Researcher: The site on this sea cucumber coactosin-like protein is rich in aspartate and glutamate, with small glycines and some hydrophobic side chains among them. How does a nanobody cover such a surface without stranding carboxylates away from water?
The target sequence is: MSPNIDTDGIYQAYTDVRDDNNETAWALVKYAEDKSMVLHGVGTDYEEMISGLQEDERAYGYVRLVVGDELSKRVKFALITWIGPSVSPMKKAAVSTDKGTIKSVFQQFQIEVQADDLRELKKSELEALIRKAGGANYGTGVRD
The starting nanobody is: EVQLVESGGGLVQAGGSLRLSCVASGIIVGLSTMAWYRQPPGNERDWVATILGDRTYYADSVKGRFTVSRDNAKNTLYLQMNSLEPEDTATYYCWDWTSRIWGQGTLVTVSS

A model of the two together, with the target as the first chain:
């Protein structure tokens, strides 16, 4: 049985993050009290999203990142799964199934990262992972 | 110094309406990403609504009943709450994502 998810609200935020003409740069999804996955925050600055991650909660972030140098900047997207270190084992176990559900809405991204420590989510770490993934695409070059 | 002051809470019967205000100083409400959160008695703070640029976003539990808006001349964020239910009982907080500042909160009690 699939968990309840506010697909329309989350998808609207997802498309806003992907839109180059929209200032929204991240969307954060958390669990409501009824255990449904709901949009919980949107914003423009990555560090603001990171500051909203609590040690006792699960969250899914979709984020727009600009990577590259001044001559070849590219927009890329990351899916972040946050499982706070104080989250119960039952809630942690649910994440493996719930990831599939959130990916049906957060459909396109270059990397995904699961973290239980904010140091793993430094922007430079995500940018490095994106560069590594892009380097594996033989003969593709910059397409965005 | 950034300050956010919520007001407009009170006791209301189920089905009723209230409008909450968040008067800001030290930030420009019209240029900020701002949100409403609520904390039901004995529970964690839950997100209610966000306004970002000309976009608004709502939690499922309040869609169609609550409207976030702002008045830039008064530097004030609003939350219009209609069709209130007992489950809406909570202390409501205004939040500014950039400064990471909470207001002091305003209590809404919805009686059945």
């Amino acid at each position: 049985m699939s968990p309840n998810i506010d697909t329309d609200g989350i998808y609207q935020a997802y498309t806003d993050v992907r839109d180059d003409n929209n200032e929204t740069a991240w969307a954060l999804v958390k669990y409501a009290e009824d255990k449904s996955m709901v949009l919980h925050g949107v914003g423009t600055d990555y560090e603001e999203m990171i500051s909203g991650l609590q040690e006792d909660e699960r969250a899914y972030g979709y984020v727009r990142l600009v990577v590259g140098d001044e001559l070849s900047k590219r927009v890329k997207f990351a899916l972040i799964t946050w499982i706070g270190p104080s989250v119960s084992p039952m809630k942690k176990a649910a994440v493996s199934t719930d990831k599939g559900t959130i990916k049906s809405v957060f459909q396109q991204f270059q990397i995904e990262v699961q973290a239980d420590d904010l140091r793993e989510l430094k922007k430079s770490e995500l940018e490095a992972l994106i560069r590594k993934a892009g380097g594996a695409n033989y003969g593709t070059g910059v397409r965005d | 110094e950034v300050q956010l002051v919520e007001s407009g809470g009170g006791l209301v019967q189920a089905g009723g309406s209230l409008r909450l205000s968040c008067v800001a100083s030290g930030i420009i409400v019209g240029l900020s990403t701002m949100a409403w959160y609520r904390q039901p008695p004995g529970n964690e703070r839950d997100w209610v609504a966000t306004i970002l640029g000309d976009r608004t976003y709502y939690a499922d539990s309040v869609k169609g009943r609550f409207t976030v808006s702002r008045d830039n001349a008064k530097n004030t964020l609003y939350l219009q709450m209609n069709s209130l239910e007992p489950e809406d009982t909570a202390t409501y907080y205004c939040w500014d994502w950039t400064s990471r500042i909470w207001g002091q909160g305003t209590l809404v009690t919805v009686s059945s």

Modeller: Carboxylates that lose water generally need hydrogen-bond donors in exchange, while glycines leave room for a close approach. Every structure and outcome here comes from prediction, and none from experiment. Numbering is sequential along each chain, with no antibody scheme. The starting design, which the model cannot place reliably on the target, is the first reference, meaning the best design so far.

Researcher: What happens when the binder's Thr33 to Ile in CDR1 is paired with Leu52 to Ile in CDR2?

Modeller: Predicted binding is reduced. Position 33 loses its hydroxyl, and position 52 branches closer to the backbone. Neither design has a dependable placement, so contacts cannot explain the drop.

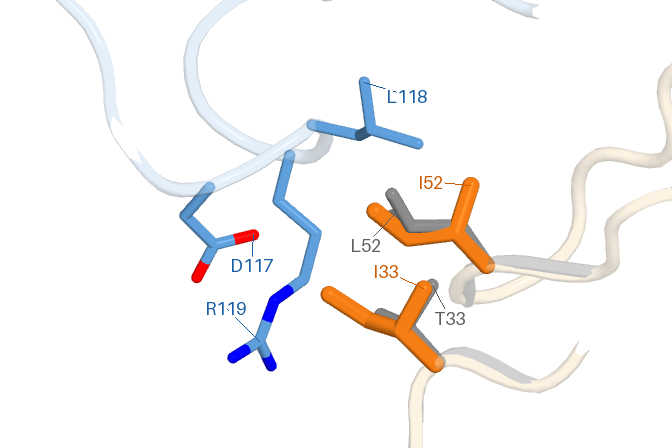
Leu52 to Ile and Thr33 to Ile near target Asp117, Leu118 and Arg119, with the old binder laid onto the new pose, old side chains gray, new ones orange and target residues blue. Only one of the repeated predictions is pictured each time, with dashes for its possible hydrogen bonds; the discussion ignores those that don't recur across predictions.

Researcher: What about Leu52 to Tyr with Arg55 to Thr, both in CDR2?

Modeller: The pair scores below the reference. It adds an aromatic ring and removes a positive charge, but the binder's position stays uncertain and neither replacement can be singled out.

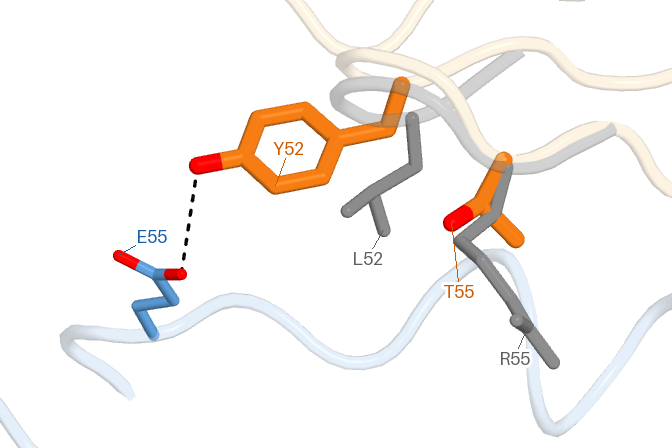
Leu52 to Tyr and Arg55 to Thr near target Glu55, with the old binder laid onto the new pose.

Researcher: And Leu52 to Met, Gly53 to Tyr and Tyr57 to Leu in that same loop?

Modeller: This variant is less likely to bind, by the model. A flexible glycine becomes bulky while position 57 gives up its ring and hydroxyl. There are no trustworthy contacts to compare.

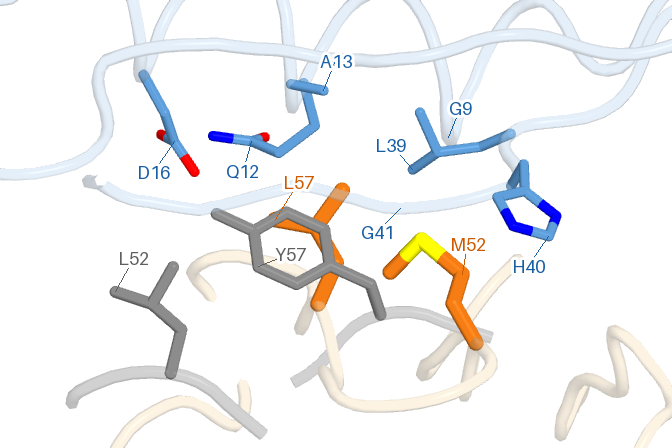
Tyr57 to Leu and Leu52 to Met, with target residues including Ala13, Asp16, Leu39 and His40.

Researcher: How does the binder fare with Thr50 to Asn, Tyr57 to Gln and, in CDR3, Arg100 to Gly?

Modeller: Its predicted binding is weaker. Amides can donate hydrogen bonds to acidic groups, yet these bring no settled pose, and the cause of the loss is unclear.

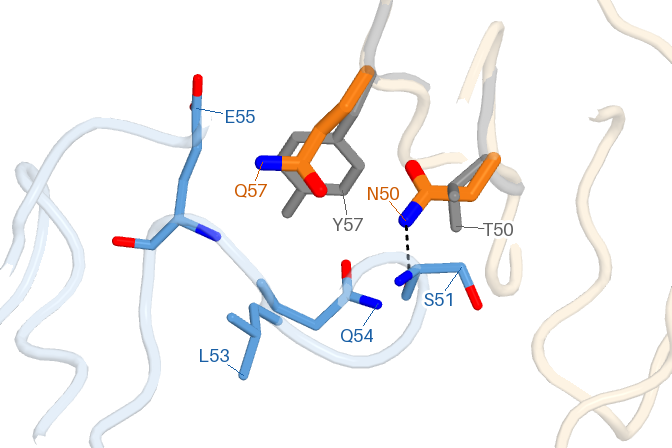
Tyr57 to Gln and Thr50 to Asn near target Ser51, Leu53, Gln54 and Glu55, with the old binder laid onto the new pose.

Researcher: Take Thr33 to Ser together with Tyr57 to Asp.

Modeller: That ranks below the starting design. An added carboxylate might be unwelcome near an acidic surface, though without a credible pose this is only a guess.

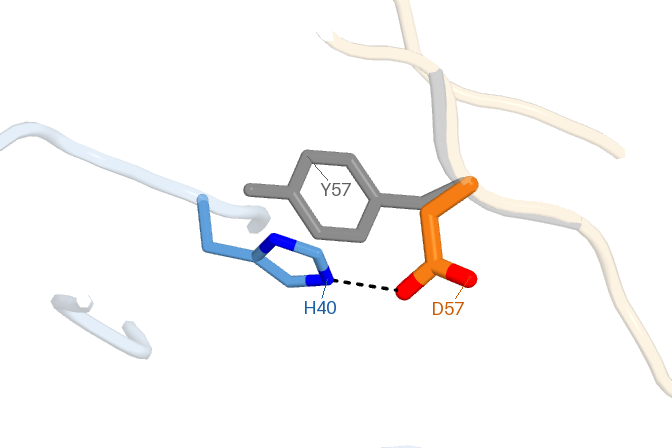
Tyr57 to Asp near target His40, with the old binder laid onto the new pose.

Researcher: What comes of Leu31 to Ala in CDR1, plus Trp97 to Tyr and Thr98 to Ser in CDR3?

Modeller: Predicted binding falls. Each side chain shrinks, leaving less nonpolar surface to bury, but the placement remains too doubtful to identify a lost contact.

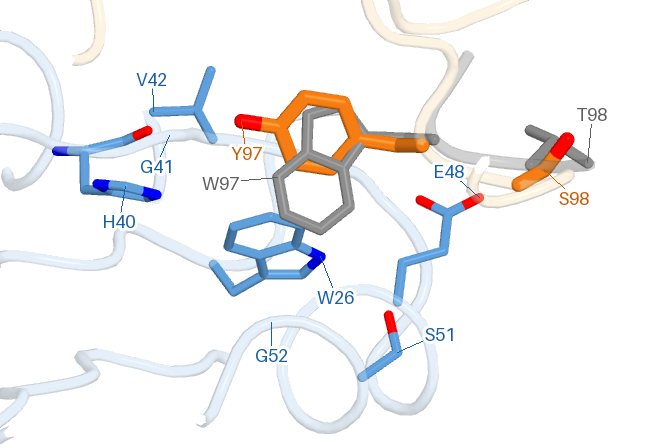
Trp97 to Tyr and Thr98 to Ser, with target residues including Trp26, His40, Glu48 and Gly52.

Researcher: Suppose CDR2 takes Leu52 to Pro, Arg55 to Asn and Tyr57 to Phe?

Modeller: The model rates it less likely to bind. Proline restricts the backbone, asparagine removes a charge and phenylalanine lacks tyrosine's hydroxyl. With no reliable complex, their effects cannot be separated.

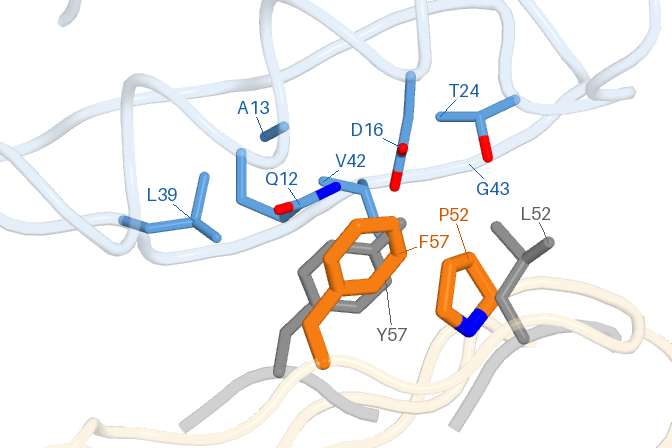
Tyr57 to Phe and Leu52 to Pro, with target residues including Asp16, Thr24, Leu39 and Val42.

Researcher: And a round with Leu52 to His, Tyr57 to Ser and Tyr58 to Phe?

Modeller: It scores below the reference. Position 52 turns more polar, 57 loses its ring and 58 its hydroxyl, and the interface is still unresolved. None of the replacements so far is carried forward.

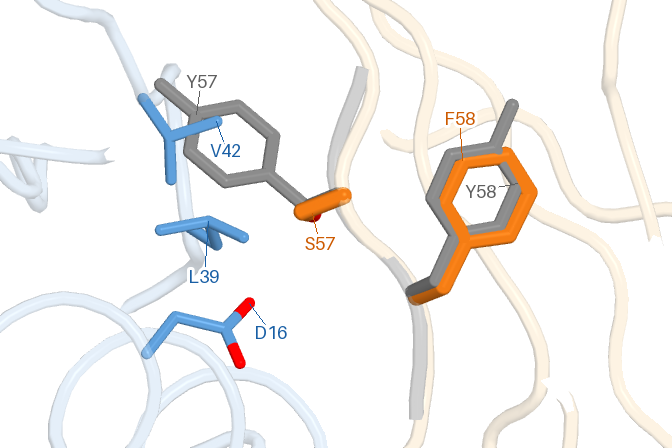
Tyr57 to Ser and Tyr58 to Phe near target Asp16, Leu39 and Val42, with the old binder laid onto the new pose.

Researcher: What does Thr33 to Asn do alongside Gly53 to Ala?

Modeller: Predicted binding is greatly improved, and this becomes the reference. The model now settles on a pose. The binder's Asn33 hydrogen-bonds to the target's Val42 backbone and to Glu48, which it also rests against. The binder's Ala53 only grazes the target's Glu23.

Asparagine's amide reaches farther than threonine's hydroxyl and can donate to more than one acceptor, which plausibly suits this spot. Alanine may help by limiting the loop's flexibility. They arrive together, so the credit cannot be divided.

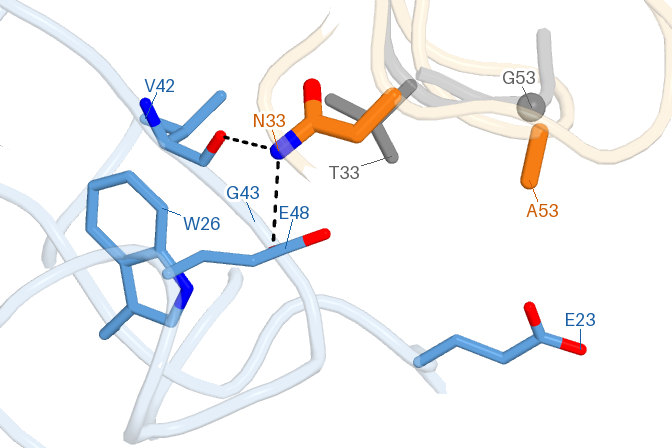
Thr33 to Asn and Gly53 to Ala, with target Glu23, Trp26, Val42, Gly43 and Glu48.

Researcher: On that design, what follows from Asp54 to Ser, Arg55 to Asn and Ser99 to Asp?

Modeller: Predicted binding is stronger, and all three are carried into the new reference. The binder's Asp54 has no persistent partner, whereas Ser54 makes a backbone hydrogen bond to the target's Glu23. Arg55's salt bridge to the target's Asp16 goes, and Asn55 instead hydrogen-bonds to the target's Asn22 and Thr24, lying against Glu23 with a backbone hydrogen bond there too. Position 99, in CDR3, has no lasting contact either way.

Nearby, the binder's Ala53 gains a backbone hydrogen bond to Glu23, and its Leu52 shifts contact from the target's Val42 to Glu23. The binder's Asn33 gains a hydrogen bond to the target's Thr44, losing its bond to Val42 and its close packing with Glu48.

Short, neutral side chains may let CDR2 nestle against the acidic loop, though no replacement is isolated. Asn55 also appears in an earlier variant that scores below the start, so its setting seems to matter.

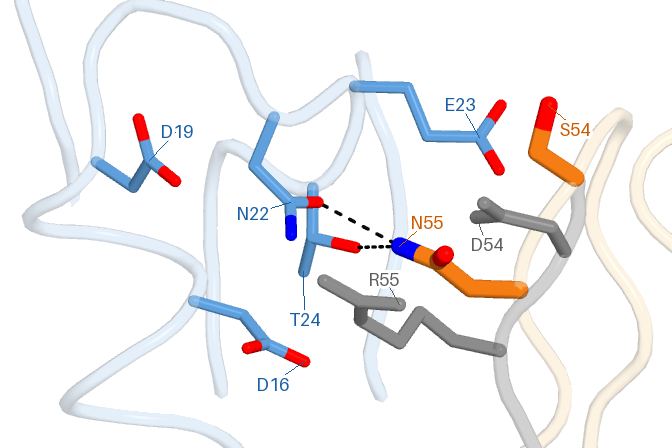
Arg55 to Asn and Asp54 to Ser, with target Asp16, Asp19, Asn22, Glu23 and Thr24.

Researcher: How do Asn33 to Arg, Leu52 to Tyr and Trp97 to Asp compare with that?

Modeller: They score far below it, and the pose becomes unreliable. In the reference, Asn33 hydrogen-bonds to the target's Thr44 and Glu48, Leu52 lies against its Glu23, Thr24 and Gly43, and Trp97 covers its Trp26, Glu48 and Gly52. Arginine and tyrosine may be too large for their places, while aspartate swaps a broad ring for a negative charge near Glu48. Any of these could contribute.

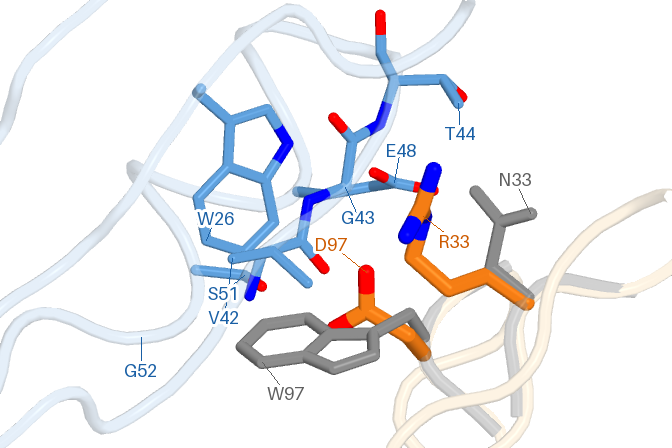
Trp97 to Asp and Asn33 to Arg near target Trp26, Thr44, Glu48 and Gly52, with the variant laid onto the earlier design's pose.

Researcher: What about Asn33 to Thr, Ala53 to Gly and Asn55 to Arg?

Modeller: Predicted binding is sharply reduced, with no dependable placement left. These reversions remove the amides that bond to the target's Thr44, Glu48, Asn22 and Thr24, and may loosen the backbone that meets its Glu23. The binder still has Ser54 and Asp99, so those alone appear insufficient to hold the pose.

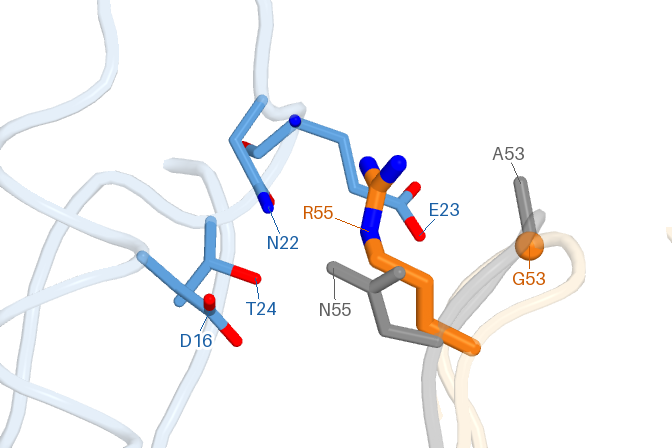
Asn55 to Arg and Ala53 to Gly near target Asp16, Asn22, Glu23 and Thr24, with the variant laid onto the earlier design's pose.

Researcher: And Ala53 to Lys with Tyr57 to Trp?

Modeller: By the model, that is much less likely to bind, and the interface is no longer defined. The reference's Ala53 has its backbone bond to the target's Glu23. Its Tyr57 hydrogen-bonds to the target's Asp16 and Thr24 and leans on both, as well as Val42. Tryptophan lacks the hydroxyl and needs more room, and lysine may crowd the loop despite its complementary charge.

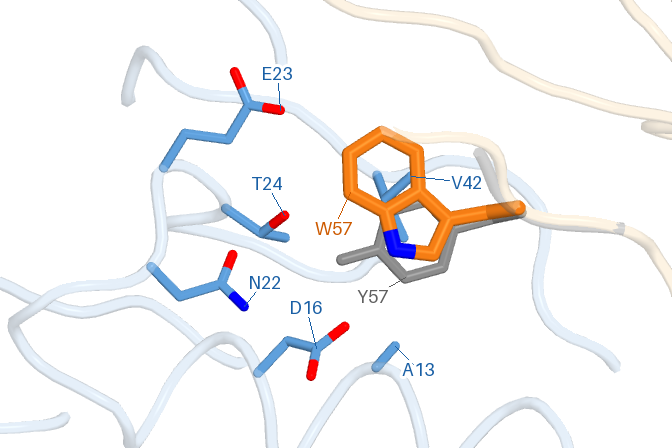
Tyr57 to Trp near target Asp16, Thr24 and Val42, with the variant laid onto the earlier design's pose.

Researcher: What is the result of Leu52 to Ala, Asn55 to Leu and Trp97 to Phe?

Modeller: Predicted binding is far weaker, and the model loses confidence in the pose. Alanine probably cannot fill Leu52's place over the target's Thr24 and Gly43. Leucine resembles Asn55 in size but cannot make its side-chain hydrogen bonds, and phenylalanine offers less surface to the target's Trp26. Their separate costs are unknown.

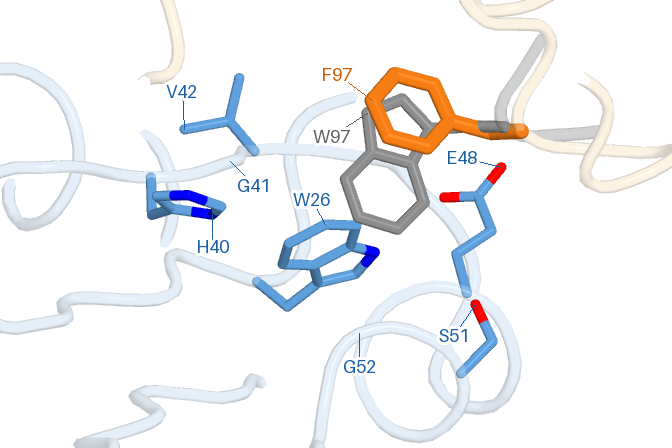
Trp97 to Phe near target Trp26, Glu48 and Gly52, with the variant laid onto the earlier design's pose.

Researcher: What if Trp97 to Phe comes with Leu52 to Gly and Ala53 to Pro?

Modeller: That combination scores far below the reference. The binder docks in a shifted position. Gly52 merely brushes the target's Val42. Pro53 contacts the target's Glu23, Thr24 and Val42 through Thr44, but has no backbone NH, and the hydrogen bond to Glu23 is gone. Phe97 keeps tryptophan's partners and adds the target's Leu28, His40, Gly41 and Met49.

The binder's Asn33 loses its bond to Thr44. Its framework Tyr37 still hydrogen-bonds to the target's His40, but loses its backbone bond and packing there, while its Glu44 and Arg45 pick up contacts with the target's Glu33. The added contacts apparently do not make up for the lost fit.

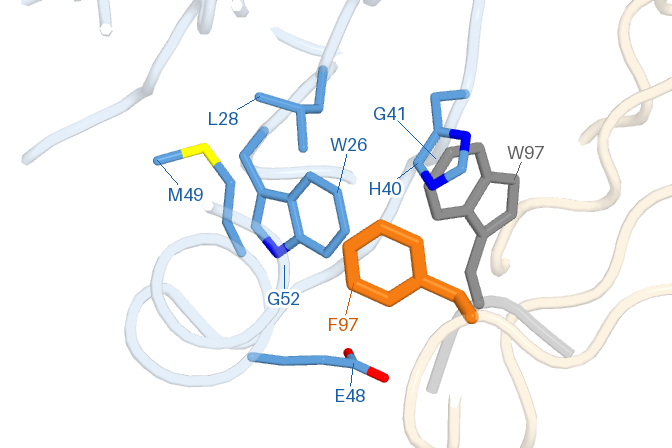
Trp97 to Phe near target Trp26, Leu28, His40, Glu48 and Met49, with the old binder laid onto the new pose.

Researcher: Which design is best overall, and what does this target want?

Modeller: The best carries Thr33 to Asn, Gly53 to Ala, Asp54 to Ser, Arg55 to Asn and Ser99 to Asp. It scores far above the start, with a confidently predicted interface.
Its sequence is: EVQLVESGGGLVQAGGSLRLSCVASGIIVGLSNMAWYRQPPGNERDWVATILASNTYYADSVKGRFTVSRDNAKNTLYLQMNSLEPEDTATYYCWDWTDRIWGQGTLVTVSS

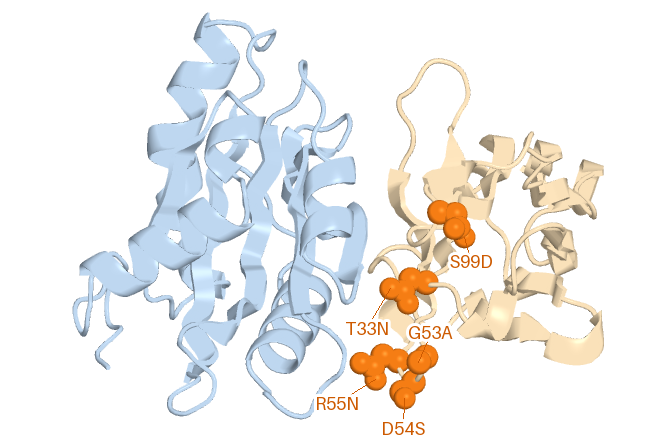
The whole final complex, with the target pale blue, the binder pale orange and side chains that differ from the start as orange spheres.

Modeller: The predictions favor compact, neutral hydrogen-bonding groups: binder Asn33 facing target Thr44 and Glu48, and binder Asn55 facing Asn22 and Thr24. Small residues at binder positions 53 and 54 appear to let the backbone reach target Glu23. Around these, the favored design keeps aliphatic Leu52, the ring and hydroxyl of Tyr57 at target Asp16, and broad Trp97 against target Trp26.

The framework contributes too, with binder Tyr37, Arg45 and Trp47 along the target's Leu39 to Gly41 strand. Binder Glu44 and Asp60 sit near like charges, target Glu57 and Asp6, but replacements there are untested.

Since every round combines replacements, the cautions are inferences. The predictions argue against long cations at 33 or 53 simply because the target is acidic, proline at 53, shrinking Leu52 or Trp97, and removing the hydrogen-bonding groups at 55 and 57.